Target, a chemoreceptor zinc-binding domain-containing protein from Pseudomonadota: MGILSWLHRITAGEENVGSATFGAGEENLHGLNMKQAIDAHIAWKARLAAQLSGADSETLEVGVVASDDRCELGKWIHGEGKKRCGHLPEFAELLRNHAQFHLNAGNVLLAAHNDGNEAAVKMLHGPEYRKGSDTVQLSLVRLYAKSRDI
Starting design, a 91-residue minibinder: NKKRLIKEQVMLAIDQEIRIFDALDGESDEEKQMKIILKALREVVKEQPDPETVKEVYKALRDFRAAEGIDWKDYLKELRRLLRRLRRRRR

The two are predicted to dock like this:
Amino acid sequence: MGILSWLHRITAGEENVGSATFGAGEENLHGLNMKQAIDAHIAWKARLAAQLSGADSETLEVGVVASDDRCELGKWIHGEGKKRCGHLPEFAELLRNHAQFHLNAGNVLLAAHNDGNEAAVKMLHGPEYRKGSDTVQLSLVRLYAKSRDI
Amino acid sequence: NKKRLIKEQVMLAIDQEIRIFDALDGESDEEKQMKIILKALREVVKEQPDPETVKEVYKALRDFRAAEGIDWKDYLKELRRLLRRLRRRRR
């Protein structure tokens, strides 16, 4: 199943489609490896969960996690992505949704500080975090689809 | 503590929204006004760091970002309304 087929199924409202998948030749968007970018953002959930459970010695800070310009996707968005795609409405959507994802991740850590790890874990597995994660994936693939039409 | 962390998150959220409008090409009147309002809200949060003010600003930013179908002219109106309300409270 290719990424454009995945996009069509999600847009059509199909259930149980799963995460974005890539066929041959579908991983590059103007120098960005889309699969790696998506996998890195999916992995944030496991990183946060490990810190909240005490299983990982890594100490993630709210301001670092919430910043949208430190990851590879964020660097691309604020650099080459803006140059190549900045005129597209789909780029503005990706920029906003990616920033919101990082704020959502920061909010999980903020909840841990304010309300305890149990509240943070509930938030991490809640609908707002899931929606933020899903919309980054969807926004990136929509931008890819639009860039092919040009 | 909790108050400092909440303020830091709200300031970051405002700064990220400003960067979004800075990254968009084209300087429509609405985009210029949005940046002005966001910078003013940023200053209010710096000057009035009480928890109620900070939470109000954060809620406004989050509610707009979560709502589908709202054009950003409506977003600008809501933020302008909020800014006026917060400035009256400053006394």
């Amino acid at each position: 199943m290719g990424i454009l087929s995945w996009l069509h199924r999600i847009t059509a409202g199909e259930e149980n489609v799963g995460s974005a998948t890539f066929g041959a030749g579908e991983e590059n968007l103007h120098g960005l490896n889309m699969k790696q970018a998506i996998d890195a953002h999916i992995a944030w959930k496991a990183r946060l969960a490990a810190q909240l459970s005490g299983a990982d010695s890594e100490t993630l800070e709210v301001g670092v996690v919430a910043s949208d310009d430190r990851c590879e996707l964020g660097k691309w968005i604020h650099g080459e992505g803006k140059k190549r795609c900045g005129h597209l409405p789909e780029f503005a959507e990706l920029l906003r949704n990616h920033a919101q994802f990082h704020l959502n991740a920061g909010n999980v850590l903020l909840a841990a500080h304010n309300d305890g790890n149990e509240a943070a874990v509930k938030m991490l597995h809640g609908p707002e975090y899931r929606k933020g994660s899903d919309t980054v994936q969807l926004s990136l693939v929509r931008l890819y689809a639009k860039s092919r039409d040009i | 503590n909790k108050k400092r962390l909440i303020k830091e998150q709200v300031m970051l959220a405002i700064d990220q929204e400003i960067r979004i409008f800075d990254a968009l090409d084209g300087e429509s009147d609405e985009e210029k006004q949005m940046k002005i309002i966001l910078k003013a809200l940023r200053e209010v949060v710096k000057e009035q760091p009480d928890p109620e003010t900070v939470k109000e600003v954060y809620k406004a930013l989050r509610d707009f970002r979560a709502a589908e179908g709202i054009d950003w002219k409506d977003y600008l109106k809501e933020l302008r309304r909020l800014l006026r309300r917060l400035r009256r409270r400053r006394r």

The site on the target is mostly helical. V62, G63 and A66 lie on one side, A92, L95, A99, L103 and L110 form a greasy stripe, and Q100, N107, H113 and N114 add polar groups. A short loop, S67 to D69, brings negative charge, while K82 and R96 bring positive charge.

The binder meets this surface mainly through helix 1. In the starting design its K2 contacts the target's N114, L5 contacts H113, Q9 reaches V62, L103, N107 and L110, L12 touches A66, and R19 pairs with D68. From helix 3, Y58 bonds to N107 and R65 to Q100.

Structures and binding effects here are all computed predictions; nothing has been measured. Each step applies its edits to the working design, the best so far.

## Step 1: K2E and L12F

It is through K2E and L12F, both on helix 1, that the binder is modified, and its affinity for the target is predicted to fall. The working design stays as it is. K2 had bonded to the backbone of the target's N114, and L12 had rested on A66. The model places neither new side chain with confidence. Phenylalanine is bulkier than leucine, so crowding near A66 is a possible reason, but the two edits cannot be separated.

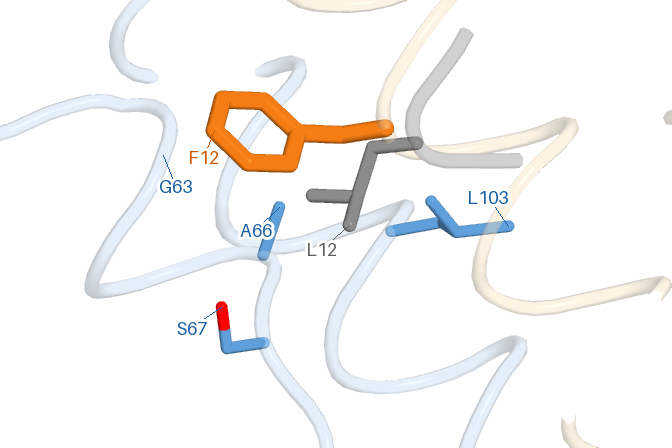
Close-up of L12F, with the old side chain in gray, the new one in orange, and the target's G63, A66, S67 and L103 in blue. Throughout, dashed lines are the polar contacts of just the one model drawn; the text follows the consensus of the predictions, so the two can differ.

## Step 2: L12W and Y58S

Where L12W and Y58S are made, this binder's affinity is predicted to slip, and the working design is kept. L12 sits on the target's A66 from helix 1; Y58, on helix 3, bonds to and rests against N107. Neither replacement settles into a reliable position. Serine is much smaller than tyrosine and probably cannot cover N107 as well, while tryptophan adds bulk at position 12. Either edit could be responsible.

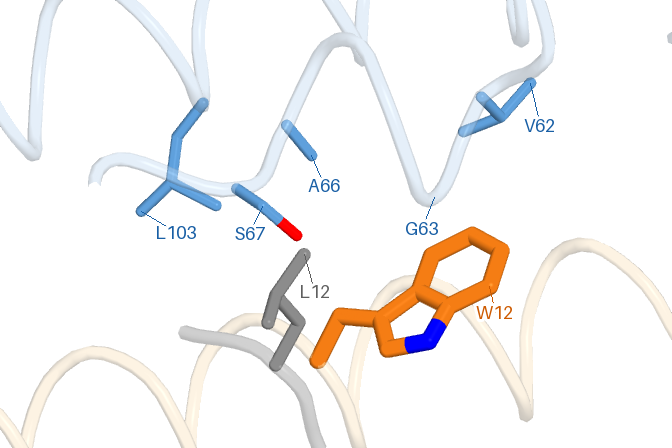
Close-up of L12W beside the target's V62, G63, A66, S67 and L103.

## Step 3: E17A and F21M

The E17A, F21M variant has been scored against the running best, and its binding was judged equivalent by the prediction. The working design does not change. Both residues are on helix 1, and neither has a lasting contact with the target at this stage. Their replacements have no dependable placement either. With no contact to lose, a flat result is unsurprising.

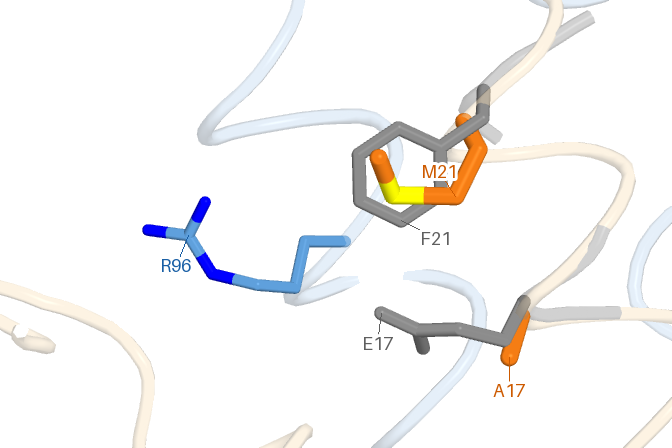
Close-up of E17A and F21M, with the target's R96 drawn.

## Step 4: K2D and Q9Y

Within the binder, the K2D and Q9Y changes are predicted to increase its affinity for the target, and both are carried forward. Q9 had touched V62 and L110, with hydrogen bonds to N107 and the backbone of L103. Y9 keeps the L103 backbone bond and spreads over V62, A66, L103, G106, N107 and L110. D2 gives up the N114 contacts and rests on H113. Elsewhere, D25 loses its salt bridge with the target's K82. The broad aromatic surface of Y9 is a likely source of the gain, though K2D came with it.

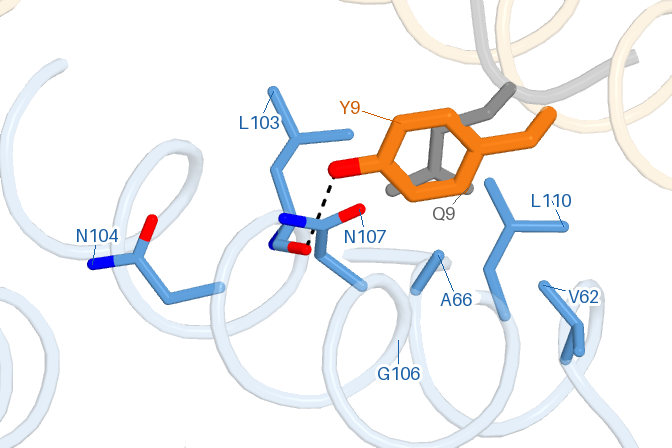
Close-up of Q9Y among the target's V62, A66, L103, N104, G106, N107 and L110.

## Step 5: A13P, E17N and R65H

It is through A13P, E17N and R65H that the binder is modified, and its affinity for the target is predicted to fall sharply. The working design stays. In it, A13 touches the target's L103, E17 now forms a salt bridge with R96, and R65 on helix 3 lies against Q100. None of the three replacements is placed with confidence. Asparagine has no charge to offer R96, and proline fits poorly inside a helix; either may contribute, but the shares are unknown.

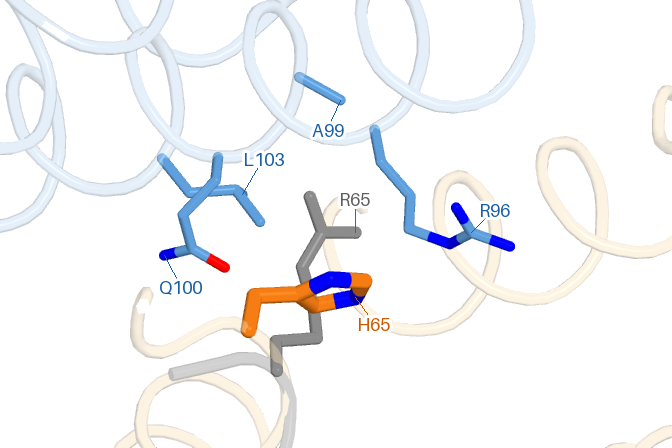
Close-up of R65H near the target's R96, A99, Q100 and L103.

## Step 6: Y9L and R65F

Where Y9L and R65F are made, this binder's affinity is predicted to slip, so the working design is retained. Y9 had covered six target residues and bonded to the backbone of L103. L9 makes only faint contact with A66, L103, N107 and L110, and F65 is just as loosely held against R96 and Q100. D25 gains a contact with H87. Leucine is greasy but lacks tyrosine's hydroxyl and ring, which probably explains the thinner contact at position 9.

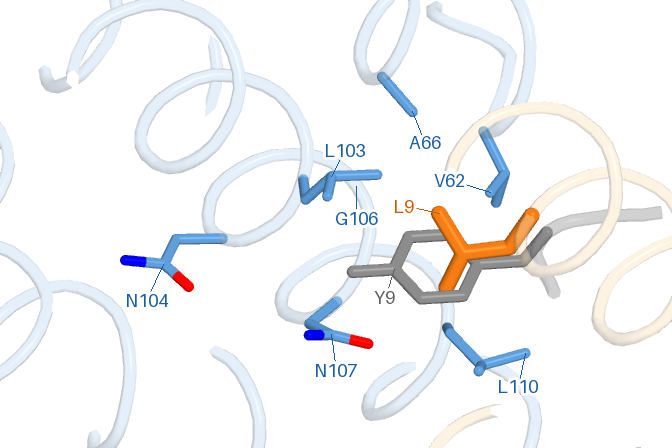
Close-up of Y9L among the target's V62, A66, L103, N104, G106, N107 and L110.

## Step 7: Q16A and W72Q

The Q16A, W72Q variant has been scored against the running best, and its binding was judged equivalent by the prediction. Neither edit is carried forward. Q16, on helix 1, had bonded to the backbone of the target's D68 and rested against that residue; A16 has only light contact with A99 and L103. W72, on helix 4, had grazed R96, and Q72 has no stable partner. L12 also loses A66. The contacts do not explain why so much can go at so little predicted cost.

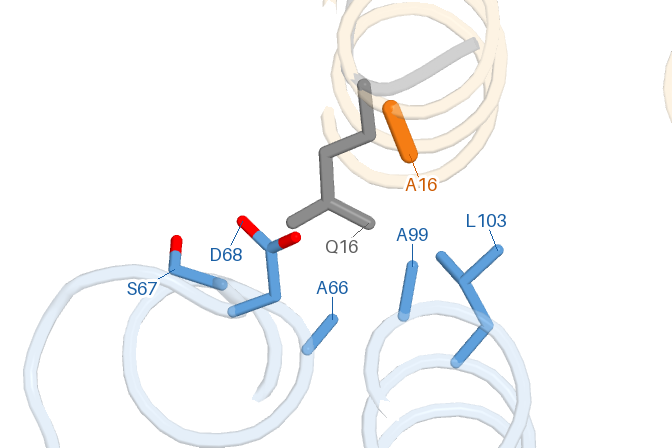
Close-up of Q16A near the target's A66, S67, D68, A99 and L103.

## Step 8: R19H and L24A

Within the binder, the R19H and L24A changes are predicted to decrease its affinity for the target, and the working design is kept. R19 had formed salt bridges with the target's D68 and D69 and lain against H78. H19 keeps only weak contact with H78 and L95. L24 had brushed A92, and A24 has no steady contact. Arginine's full positive charge suits the two aspartates, so its loss probably matters, though L24A may add to the effect.

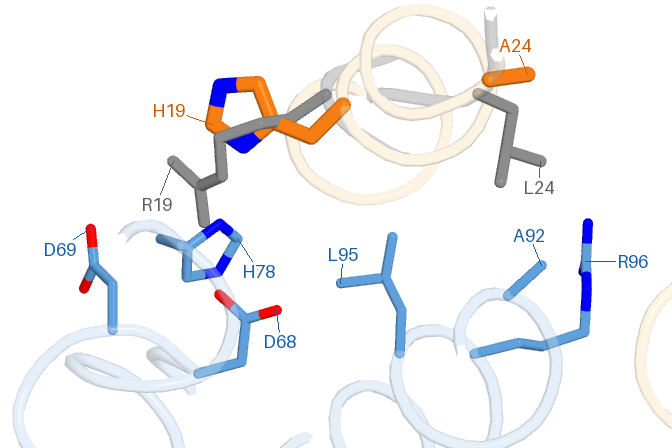
Close-up of R19H and L24A with the target's D68, D69, H78, A92, L95 and R96.

## Step 9: I6V, Y9Q and F21L

It is through I6V, Y9Q and F21L, all on helix 1, that the binder is modified, and its affinity for the target is predicted to fall. The working design stays. V6 keeps the contact with L110 that I6 had, and position 21 has no lasting contact before or after. Q9 holds the L103 backbone bond and bonds to N107, but the broad packing of Y9 is gone. That lost surface is the most visible change and a plausible cause.

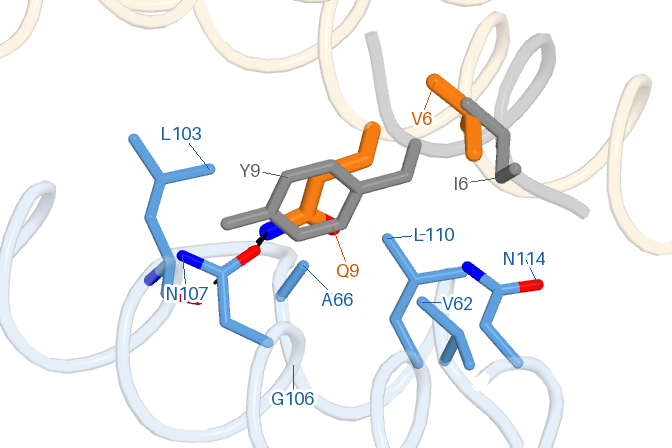
Close-up of Y9Q and I6V with the target's V62, A66, L103, G106, N107, L110 and N114.

## Step 10: A13F, Q16F and R62K

Where A13F, Q16F and R62K are made, this binder's affinity is predicted to slip a long way, and none is kept. A13 had touched the target's L103, Q16 had bonded to the backbone of D68, and R62 on helix 3 had paired with E128. No replacement gets a trustworthy placement. Two large aromatic rings on the same face of helix 1 may crowd the interface, but the edits are not isolated.

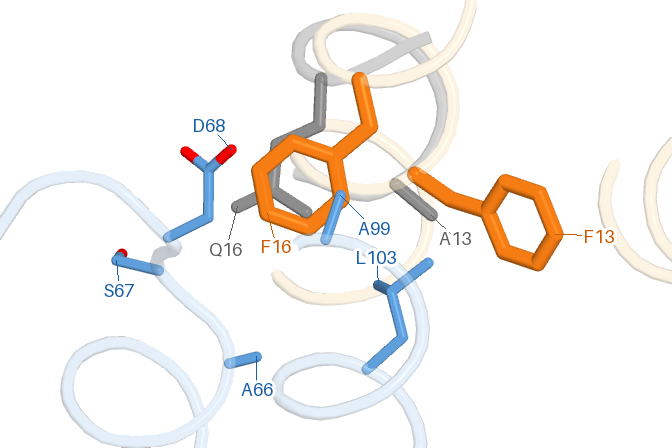
Close-up of Q16F and A13F near the target's A66, S67, D68, A99 and L103.

## Step 11: L12H and R62Y

The L12H, R62Y variant has been scored against the running best, and its binding was judged worse by the prediction. The working design remains. L12 had rested on the target's G63 and A66; H12 instead bonds to S67. R62 had paired with E128, while Y62 lies against N107. Q16 and R65 gain contacts with D68 and L103, but R19 leaves H78. One possible reason is that polar histidine is a poor match for the nonpolar patch at G63 and A66.

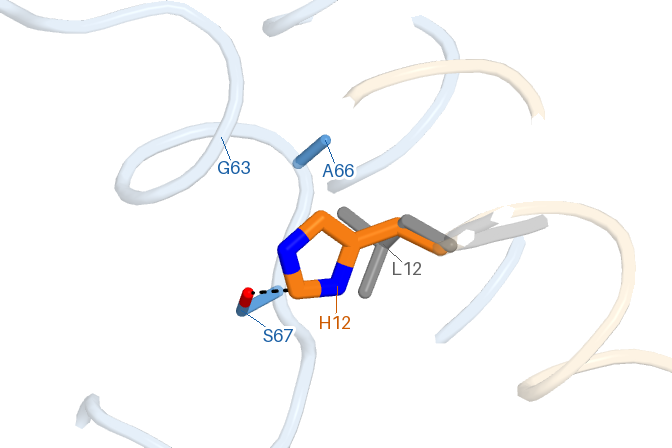
Close-up of L12H beside the target's G63, A66 and S67.

## Step 12: L12A and Y58N

Within the binder, the L12A and Y58N changes are predicted to increase its affinity for the target by a large margin, and both join the working design. A12 still rests on G63 and A66. N58 gives up the hydrogen bond Y58 had made to N107. Around them, Q16 bonds to the backbone of A99, R19 settles on D69, and D22's backbone bonds to K82, while A13 leaves L103. Small alanine may let helix 1 sit better against this patch, though Y58N could also contribute.

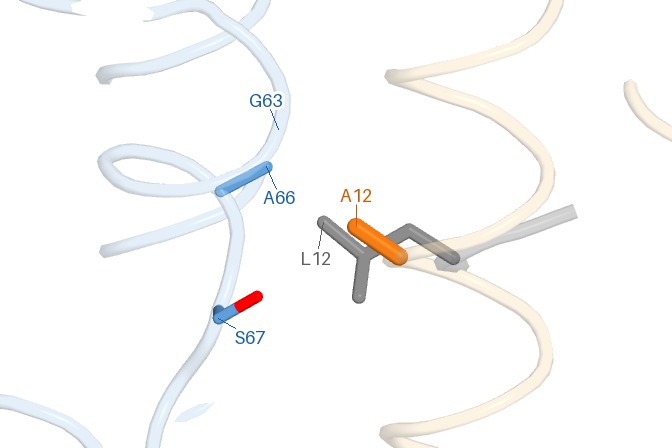
Close-up of L12A beside the target's G63, A66 and S67.

## Step 13: L24F and R65F

It is through L24F and R65F that the binder is modified, and its affinity for the target is predicted to fall sharply. The working design is unchanged. L24 had lain against the target's A92 and L95; F24 finds no steady contact. F65 touches A99, Q100 and L103, more than R65 did with L103 alone, so contact at that position does not explain the drop. Phenylalanine may be too large for the place L24 fills.

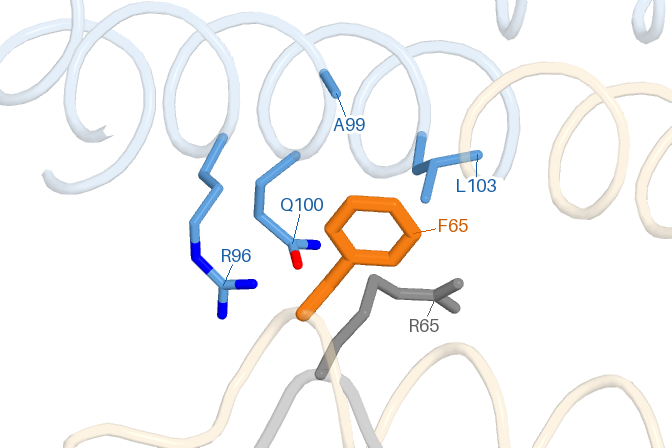
Close-up of R65F near the target's R96, A99, Q100 and L103.

## Step 14: D2K, Q16N and Q33M

Where D2K, Q16N and Q33M are made, this binder's affinity is predicted to climb, and all three are carried forward. D2 had bonded to the target's H113; K2 rests on N114. Q16 had bonded to the backbones of A66 and A99 and touched D68, A99 and L103. N16 bonds to the backbones of A66 and D68 and lies against S67 and D68. Position 33, on helix 2, has no steady contact either way. L5 gains V62, A13 regains L103, and R65 bonds to Q100. The shorter amide of N16 may suit the polar loop, but the gain cannot be assigned to one edit.

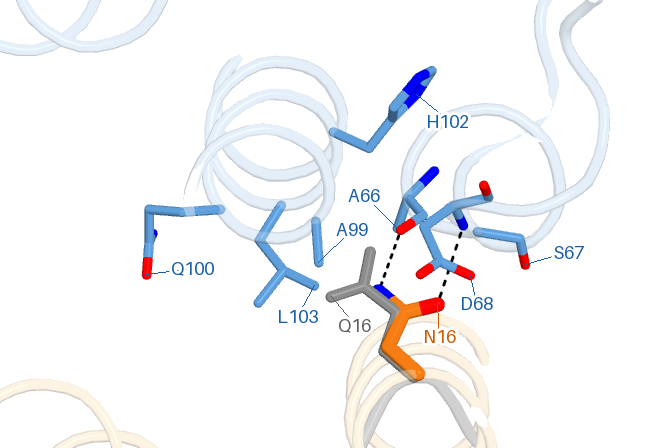
Close-up of Q16N near the target's A66, S67, D68, A99, Q100, H102 and L103.

## Step 15: E27V and R65F

The E27V, R65F variant has been scored against the running best, and its binding was judged worse by the prediction. The working design stands. E27, in a loop, has no lasting contact before or after. R65 had bonded to the target's Q100 and rested on L103; F65 keeps neither, and L5 loses V62. Phenylalanine cannot make arginine's hydrogen bond to Q100, which probably counts here.

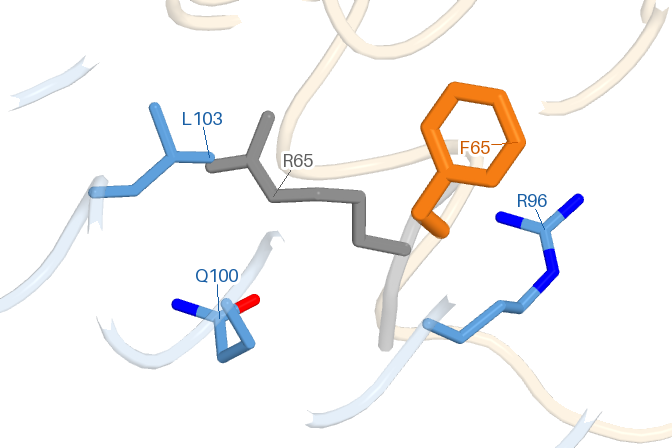
Close-up of R65F near the target's R96, Q100 and L103.

## The final design

The design from step 14 is the overall best, predicted to bind far better than the start. It differs by Q9Y, L12A, Q16N, Q33M and Y58N; position 2 is lysine again.

Final design: NKKRLIKEYVMAAIDNEIRIFDALDGESDEEKMMKIILKALREVVKEQPDPETVKEVNKALRDFRAAEGIDWKDYLKELRRLLRRLRRRRR

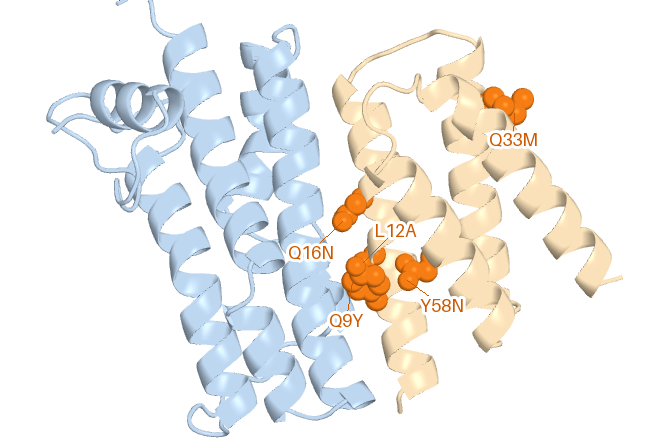
The whole final complex, with the target in pale blue, the binder in pale orange, and the side chains that differ from the start as orange spheres.

## What this target wants from a binder

The predictions favor a helix that lies close along the target's greasy stripe, with polar and charged groups at its edges. Position 9 carries the broadest contact and favors tyrosine: glutamine and leucine both appear in weaker variants, always with other edits. Position 12 favors a small, nonpolar residue against G63 and A66; variants with phenylalanine, tryptophan or histidine there all do worse. Position 13 also seems best left as alanine, beside L103, since proline and phenylalanine each come with a sharp predicted loss.

Position 16 suits a short polar side chain facing the loop at S67 and D68. Alanine is tolerated, while phenylalanine appears in a much weaker variant. Position 19 favors arginine, whose charge answers D68 and D69. Position 24 favors leucine against A92 and L95, with both smaller alanine and larger phenylalanine in losing variants. Position 65 favors arginine near Q100 and L103; histidine and phenylalanine never come with a gain.

Other positions are less certain. E17 pairs with R96 in the final model, yet alanine cost nothing when tried before that pairing appeared. At position 58, asparagine belongs to a much better variant and serine to a worse one, without contacts that explain the difference. Position 2 accepts lysine or aspartate, depending on its companions. Above all, the predictions advise against bulk where helix 1 runs close to the target, and against giving up the charge at position 19.